# Designing a minibinder against a bacterial nucleotidyltransferase

The target was a bacterial protein of the nucleotidyltransferase family. Its binding site combined an exposed β-strand with neighbouring helices and loops, and the binder was a 94-residue, largely helical miniprotein.

Target sequence: MNEYEKLLVLLTKNEIRFIVVGGFACVFNGHVRPTEDVDIIVDDHISNLKKLISVLSGYHDGYARELSVEDFPDEEGAVRLIEVFPIDIFTRINGKRYSDLTSHIRFHALDGHKIPFLDASMLVWFKEQSLRERDQMDVAALKHLLKN

Starting binder: SLNERRRRRVELMLRTVEEVFEDAELALEDEEIKRELREVKEETAKDIKKVLEKEEITEEDEREIREKVKAFIELANKVMKEHAKGAVEHMKLK

Here is the predicted structure of the unmutated complex.
Amino acid sequence: MNEYEKLLVLLTKNEIRFIVVGGFACVFNGHVRPTEDVDIIVDDHISNLKKLISVLSGYHDGYARELSVEDFPDEEGAVRLIEVFPIDIFTRINGKRYSDLTSHIRFHALDGHKIPFLDASMLVWFKEQSLRERDQMDVAALKHLLKN
Amino acid sequence: SLNERRRRRVELMLRTVEEVFEDAELALEDEEIKRELREVKEETAKDIKKVLEKEEITEEDEREIREKVKAFIELANKVMKEHAKGAVEHMKLK
């Protein structure tokens, strides 16, 4: 397993409530392109955040030990943790929270675990609102996949 | 190695600065504000590139760069909050 997959398995094993979004979610939906960041949206219940921080504090160089639940206020935007790759942690994206997205979770089988990721239709909904050209390229590819 | 991991993280911090600036440039309309933010981005990027030129990157080097990148991100977020033409995505570095 590569380092990205090891992280996703670690989160799943520890029963963290999370959903893979961004580039890896595109790849899991069948839109294969280069991606080096892990992007996740997490349930913002305090118990889930404390467990997430605890698990990540044992990952690689342990930079998550500097995190606390107060670093995840009820607002838009990512908390970026830089280990061997960027880990972007969201609690809200365009007004949607983890609990709003549960019907859009799909699973990717990996090393006997089921990695939760966001389906293509909801990824399109998020990315259509973005000004970034890469996000618009992802939209075109994901829409093509949804037609088939 | 430790040096290779530090170099990689510093490289990722440079990429983060560029990404934050690119997002701000898309969100901002005022050319003078964009120009002023670009100047700070270029100063920050220059400092990072100097560290990347070193044969050995120390823990102190990495810590100092992390603080400079946090400061740039905070400035960019403030500028976008005050001057952006619409909703913007924010980032915090930890």

All structures and outcomes here were computational predictions, and none was measured experimentally.

In the starting model, the binder's C-terminal strand paired with the target strand around Ala78 and Arg80, while its first helix ran from target Asp61 to Arg132. Every mutation was made in the binder, and each variant was compared with the current lead, the best design up to that point.

## Variant 1

Lys94→Val increased predicted affinity and became the current lead. The lysine had touched target Leu67 and formed a salt bridge with Asp71. In a shifted pose, valine nestled among target Tyr63, Leu67 and Leu81 and extended the backbone pairing to Ile82, while binder Lys92 took over the bridge to Asp71. This hydrophobic patch apparently suited a compact, nonpolar side chain.

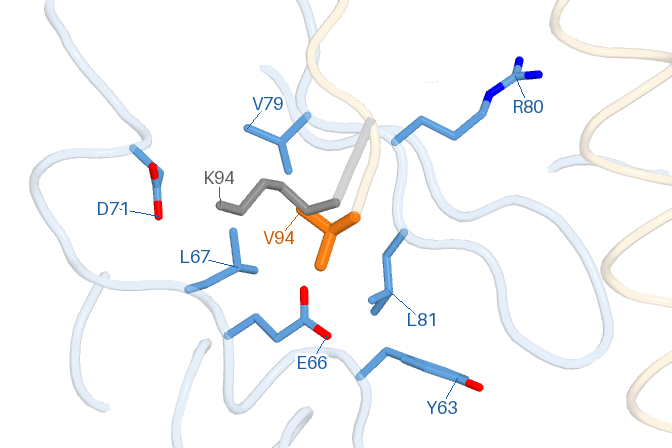
Lys94→Val near target Tyr63, Leu67, Asp71 and Leu81, with the old side chain gray, the new one orange and target residues blue. In every panel, a dashed line is a polar contact in that particular model; the text follows the consensus of the predictions, so the two can differ.

## Variant 2

Met91→Thr left predicted affinity essentially unchanged and was not kept. Methionine had rested against target Arg80, whereas threonine only grazed it and Ala78. A salt bridge from binder Lys70 to target Glu66 also disappeared, so neither contact seemed critical.

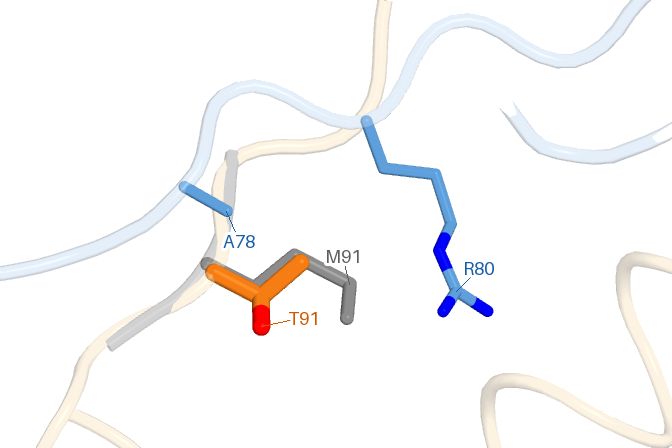
Met91→Thr beside target Ala78 and Arg80.

## Variant 3

With Arg9→Gln/Glu19→Phe/Lys70→Leu, the modelled interface deteriorated, and the lead stood. Each mutation removed a salt bridge, to target Asp61, Arg80 and Glu66 respectively. Gln9 found hydrogen bonds to the target backbone and Phe19 reached target Arg132, but these apparently did not repay the combined loss.

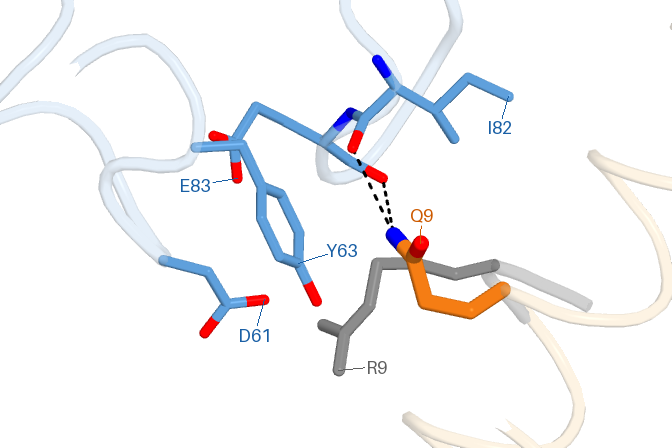
Arg9→Gln near target Asp61, Tyr63, Ile82 and Glu83.

## Variant 4

Arg9→Lys/Leu26→Trp/Arg66→Met decreased predicted affinity and was discarded. Lys9 still touched target Tyr63 and Ile82 but lost the salt bridge to Asp61 and the hydrogen bond to Tyr63. Trp26 kept target Leu131 but not Arg132, and Met66 let go of Tyr63. Any of these losses could have contributed.

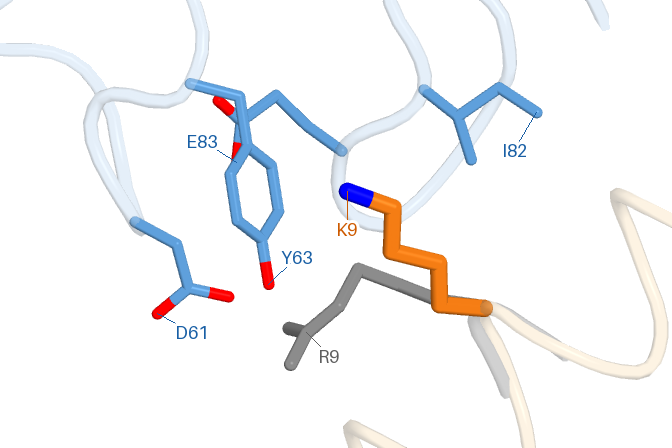
Arg9→Lys with target Asp61, Tyr63 and Ile82.

## Variant 5

The modelled interface improved with Glu39→Lys/His90→Val, which became the current lead. Val90 kept the backbone hydrogen bond to target Ala78, added one to Glu76 and leaned against Glu75, which also gained a salt bridge from binder Lys81. Valine favors β-structure and may have steadied the pairing. Residue 39 made no lasting target contact, although an effect of its charge reversal could not be excluded.

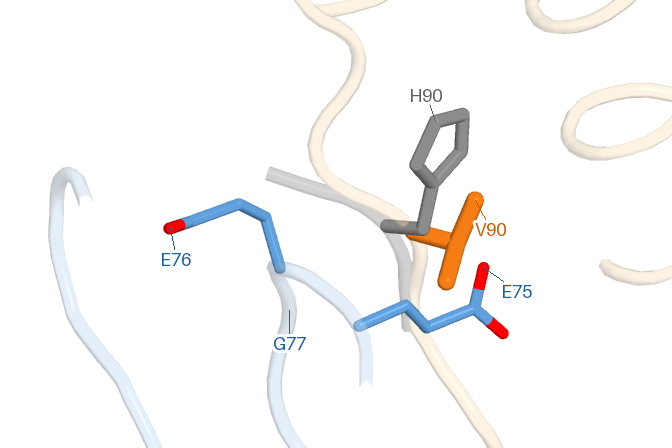
His90→Val alongside target Glu75, Glu76 and Gly77.

## Variant 6

Predicted affinity decreased with Arg15→Lys/Leu26→Phe/Glu89→Gln, so it was set aside. Lys15 lost the arginine's salt bridges to target Glu36 and Asp37, a pair well suited to a broad guanidinium group. Gln89 avoided the like charge of target Glu76 but gave up the bridge to Arg132, while Phe26 still met Leu131. The lost charge pairs were a plausible cause.

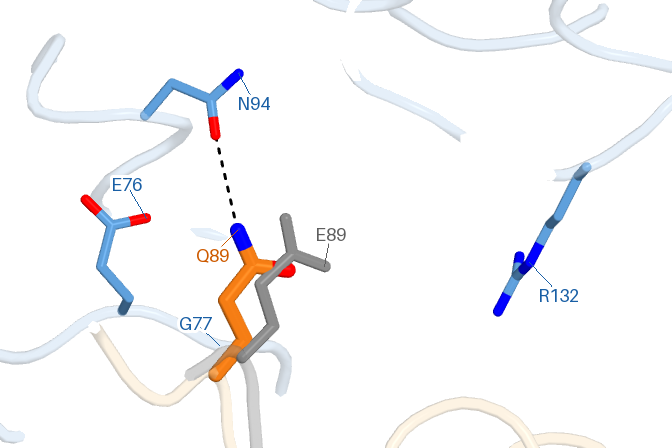
Glu89→Gln near target Glu76 and Arg132.

## Variant 7

Leu93→Ile/Val94→Leu decreased predicted affinity and was dropped. Ile93 kept target Ile82 but no longer lay against Arg80, perhaps because isoleucine branches closer to the backbone. Leu94 retained target Leu67 and Leu81 and even made a backbone bond to Ile82. The contacts therefore pointed tentatively to position 93.

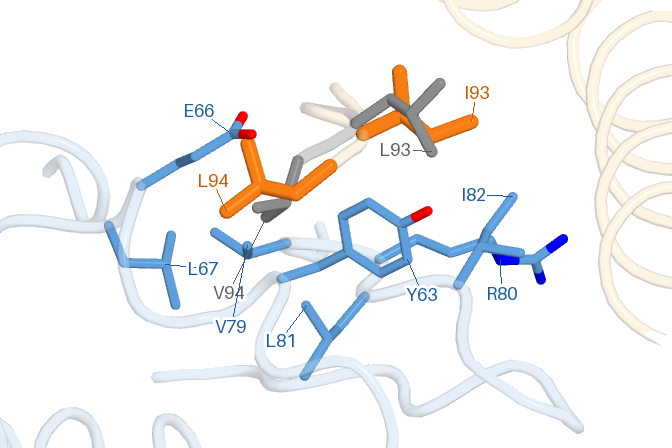
Leu93→Ile/Val94→Leu among target Leu67, Arg80, Leu81 and Ile82.

## Variant 8

Arg8→Val/Lys70→Arg/Glu89→Asp increased predicted affinity and was adopted as the current lead. Arg70 formed a salt bridge with target Glu66, which Lys70 had no longer been holding, and binder Arg9 gained contact with target Glu83. Against this, Val8 lost a hydrogen bond to the backbone of target Val84, and Asp89 lost the bridge to Arg132 while staying near Glu76. Arg70 may have helped, but no mutation was tested alone.

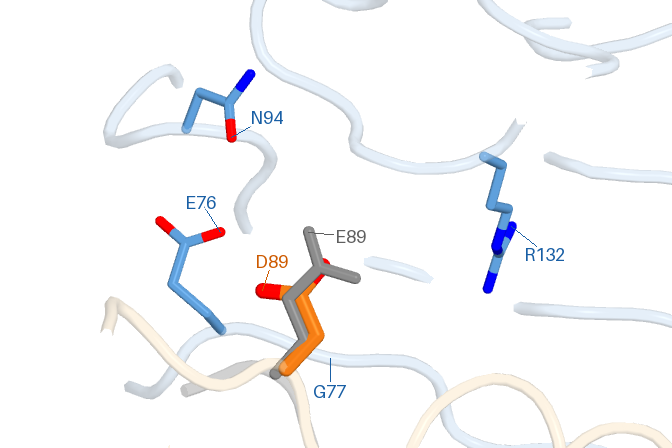
Glu89→Asp with target Glu76, Gly77 and Arg132.

## Variant 9

The modelled interface deteriorated with Glu11→Gln/Met91→Thr/Leu93→Val, which was not retained. Thr91 and Val93 both lost side-chain contact with target Arg80, and binder Val90 lost its backbone bond to target Glu76. Residue 11 stayed outside the interface. Since Met91→Thr alone had been neutral in an earlier lead, shortening Leu93 was the likelier cause.

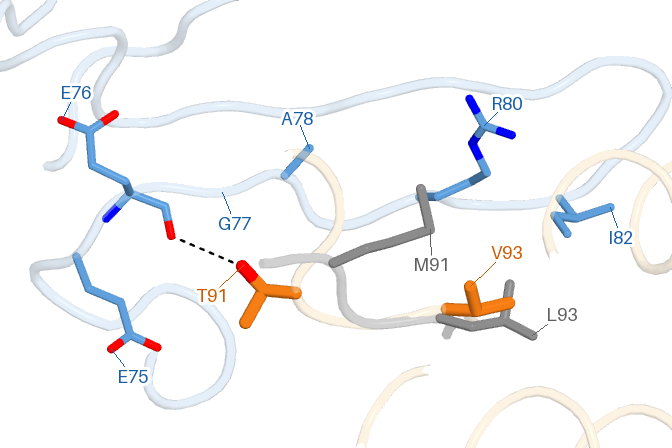
Met91→Thr/Leu93→Val near target Gly77, Ala78, Arg80 and Ile82.

## Variant 10

Arg5→Lys/Lys81→Met decreased predicted affinity, leaving the lead in place. Lys5 preserved the salt bridge to target Asp61, but uncharged Met81 could not maintain the one to Glu75. Binder Glu62 also lost its hydrogen bond to target Tyr63. The shares of the two mutations remained unresolved.

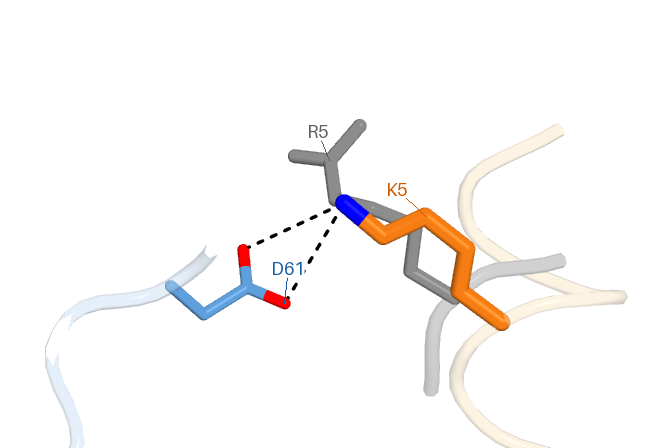
Arg5→Lys facing target Asp61.

## Variant 11

For Arg9→Ile/Lys92→Arg, predicted affinity decreased, and neither mutation was kept. Arg92 reproduced the lysine's salt bridge to target Asp71 and its backbone pairing. Ile9, however, merely touched target Tyr63, forfeiting the hydrogen bond to it, the bridge to Asp61 and contact with Ile82 and Glu83. Position 9 thus appeared to need arginine's reach and polar tip.

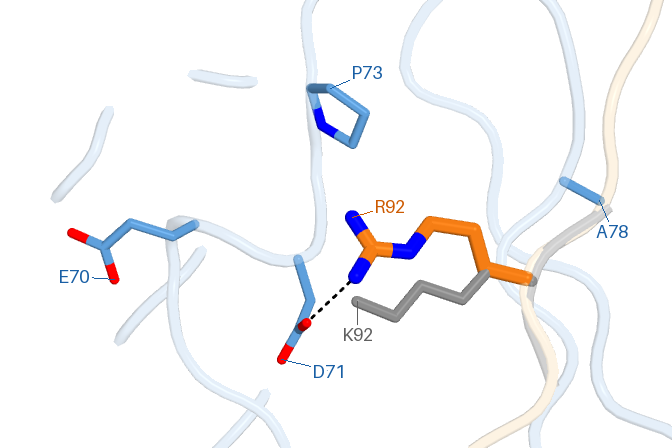
Lys92→Arg near target Asp71, Pro73 and Ala78.

## Variant 12

Leu93→Lys/Val94→Tyr caused a large decrease in predicted affinity and was rejected. The binder's strand seemed to slip out of register: Lys93 turned toward target Leu67 and Asp71, while Tyr94 took leucine's former place against Arg80 and Ile82. Contact with target Leu81 vanished, as did the salt bridges from binder Arg70 and Lys81.

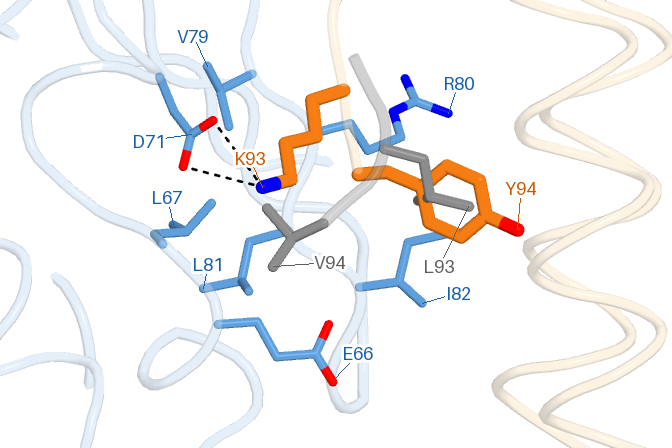
Leu93→Lys/Val94→Tyr among target Leu67, Asp71, Arg80, Leu81 and Ile82.

## Variant 13

Asp89→Asn made no appreciable difference to the modelled interface, and the lead was retained. The aspartate had sat near the like charge of target Glu76, while neutral asparagine only brushed Glu76 and Gly77. Any repulsion there was probably weak.

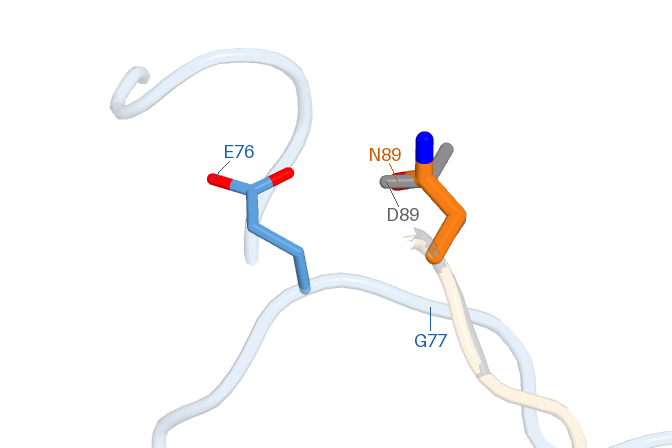
Asp89→Asn beside target Glu76 and Gly77.

## Variant 14

Predicted affinity held steady with Val88→Ile/Asp89→Val, which was not carried forward. Residue 88 skimmed target Glu76 before and after, and Val89 made only glancing contact with target Glu76, Gly77 and Phe90. This binder loop apparently offered little surface for nonpolar groups to bury.

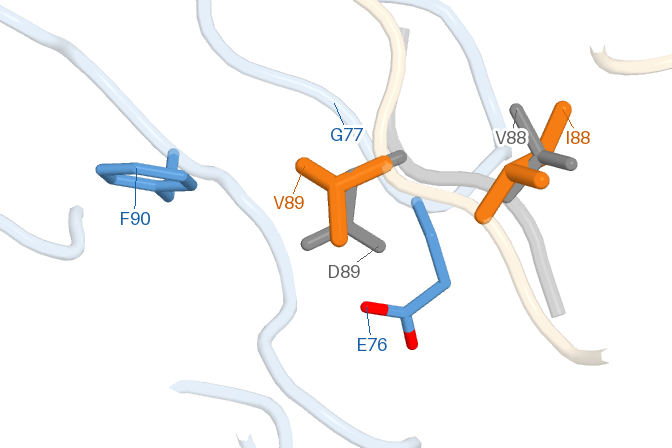
Val88→Ile/Asp89→Val near target Glu76, Gly77 and Phe90.

## Variant 15

Val90→Tyr left the modelled interface about as good as before and did not replace the lead. Tyrosine preserved the backbone bonds to target Glu76 and Ala78 and reached Pro73, while binder Lys81 lost its bridge to target Glu75. These changes may have cancelled, or the pairing may have mattered more than side-chain size.

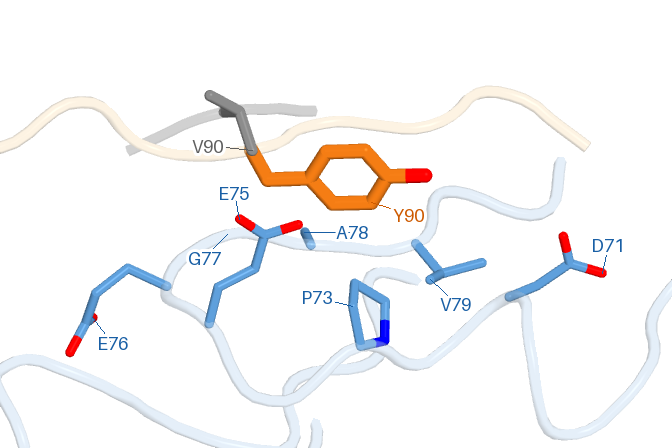
Val90→Tyr with target Pro73, Glu75, Glu76 and Ala78.

## Variant 16

The modelled interface deteriorated sharply with Arg9→His/Val90→Lys/Leu93→Phe, and the lead stood. His9 lost the polar bonds to target Asp61 and Tyr63, and Phe93 lost contact with Arg80. Lys90 bridged to target Glu75 in place of binder Lys81 but dropped the backbone bond to Glu76. Weakening helix and strand together could explain the size of the effect.

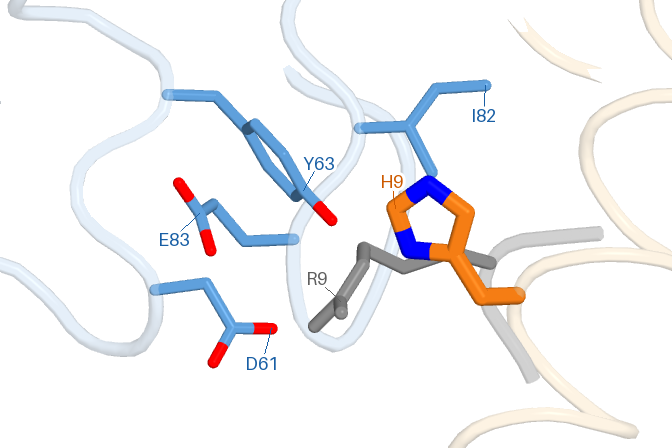
Arg9→His near target Asp61, Tyr63, Ile82 and Glu83.

## Variant 17

Arg9→Lys/Leu26→His/Asp89→Glu decreased predicted affinity and was not adopted. This time Lys9 kept the polar bonds to target Asp61 and Tyr63 but lost the close fit against Tyr63, Ile82 and Glu83. His26 still touched target Leu131, and Glu89 remained near Glu76. Taken with variant 4, this suggested that lysine could do only part of arginine's job.

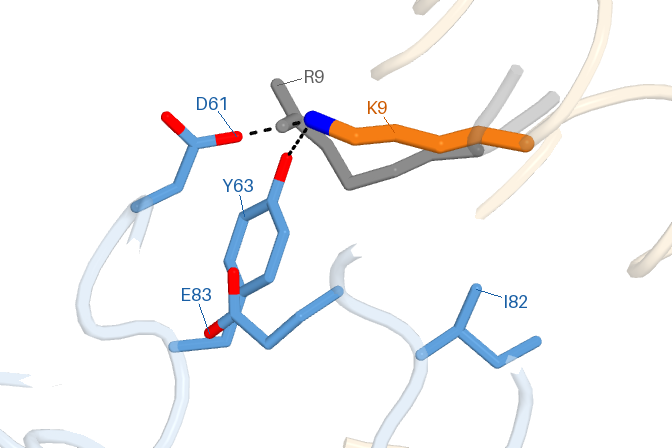
Arg9→Lys beside target Asp61, Tyr63, Ile82 and Glu83.

## Variant 18

Predicted affinity decreased steeply with Arg5→Ala/Arg9→Tyr, which was discarded. Both positions lost their salt bridges to target Asp61, and the pose shifted, bringing Tyr9 against target Ala141 and His144. Binder Glu62 and Arg66 also released target Tyr63. The arginines had probably been holding this end of the helix in place.

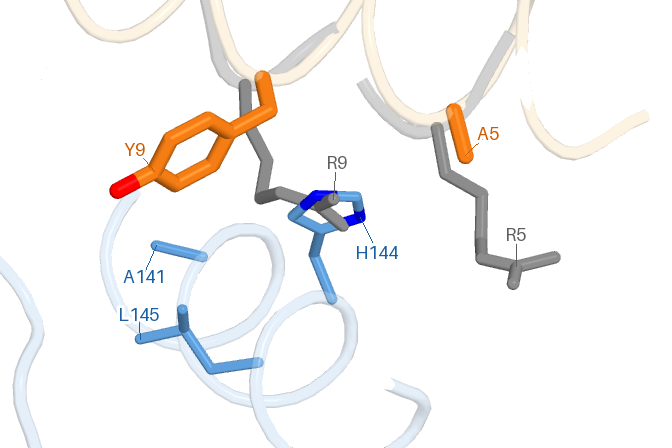
Arg5→Ala/Arg9→Tyr near target Ala141, His144 and Leu145, with the old binder laid onto the new pose.

## The final design

Variant 8 was the best design overall, carrying Arg8→Val/Glu39→Lys/Lys70→Arg/Glu89→Asp/His90→Val/Lys94→Val. Its predicted affinity was far higher than that of the starting binder, and its interface was modelled with confidence.

Final binder: SLNERRRVRVELMLRTVEEVFEDAELALEDEEIKRELRKVKEETAKDIKKVLEKEEITEEDEREIREKVRAFIELANKVMKEHAKGAVDVMKLV

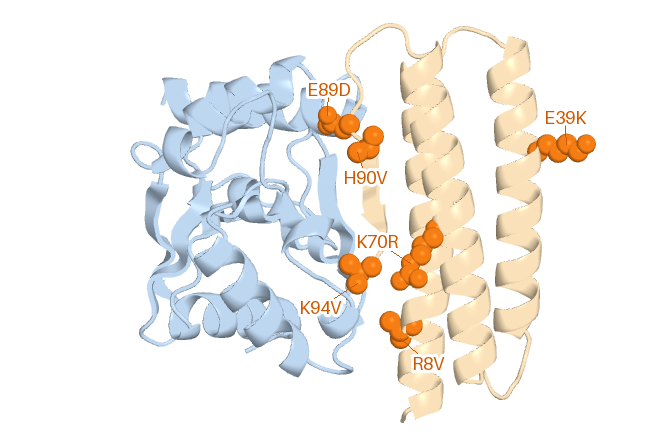
The final complex, with the target pale blue, the binder pale orange and side chains that differ from the start shown as orange spheres.

## What the target wants from a binder

The predictions favored a binder strand paired with the target backbone from Glu76 to Arg80. It ended in a compact hydrophobic residue, Val94, against target Leu67 and Leu81, the only gain traced to a single mutation. Binder Leu93 spanned target Arg80 and Ile82, and Lys92 supplied a positive charge for Asp71. Position 90 accepted valine or tyrosine, while 88, 89 and 91 appeared tolerant.

On the first helix, the models favored Arg9, which combined charge, hydrogen bonding and nonpolar contact around target Asp61, Tyr63 and Ile82. Binder Arg5, Arg15, Arg70 and Lys81 met other acidic target residues, Glu19 and Asp23 met target Arg80 and Arg132, and Leu12 and Leu26 covered nonpolar patches.

The changes to avoid were replacing Arg9 or Leu93, pairing a charge at 93 with a bulky ring at 94, and removing several salt bridges at once. These warnings were inferences, since each rested on variants with more than one mutation.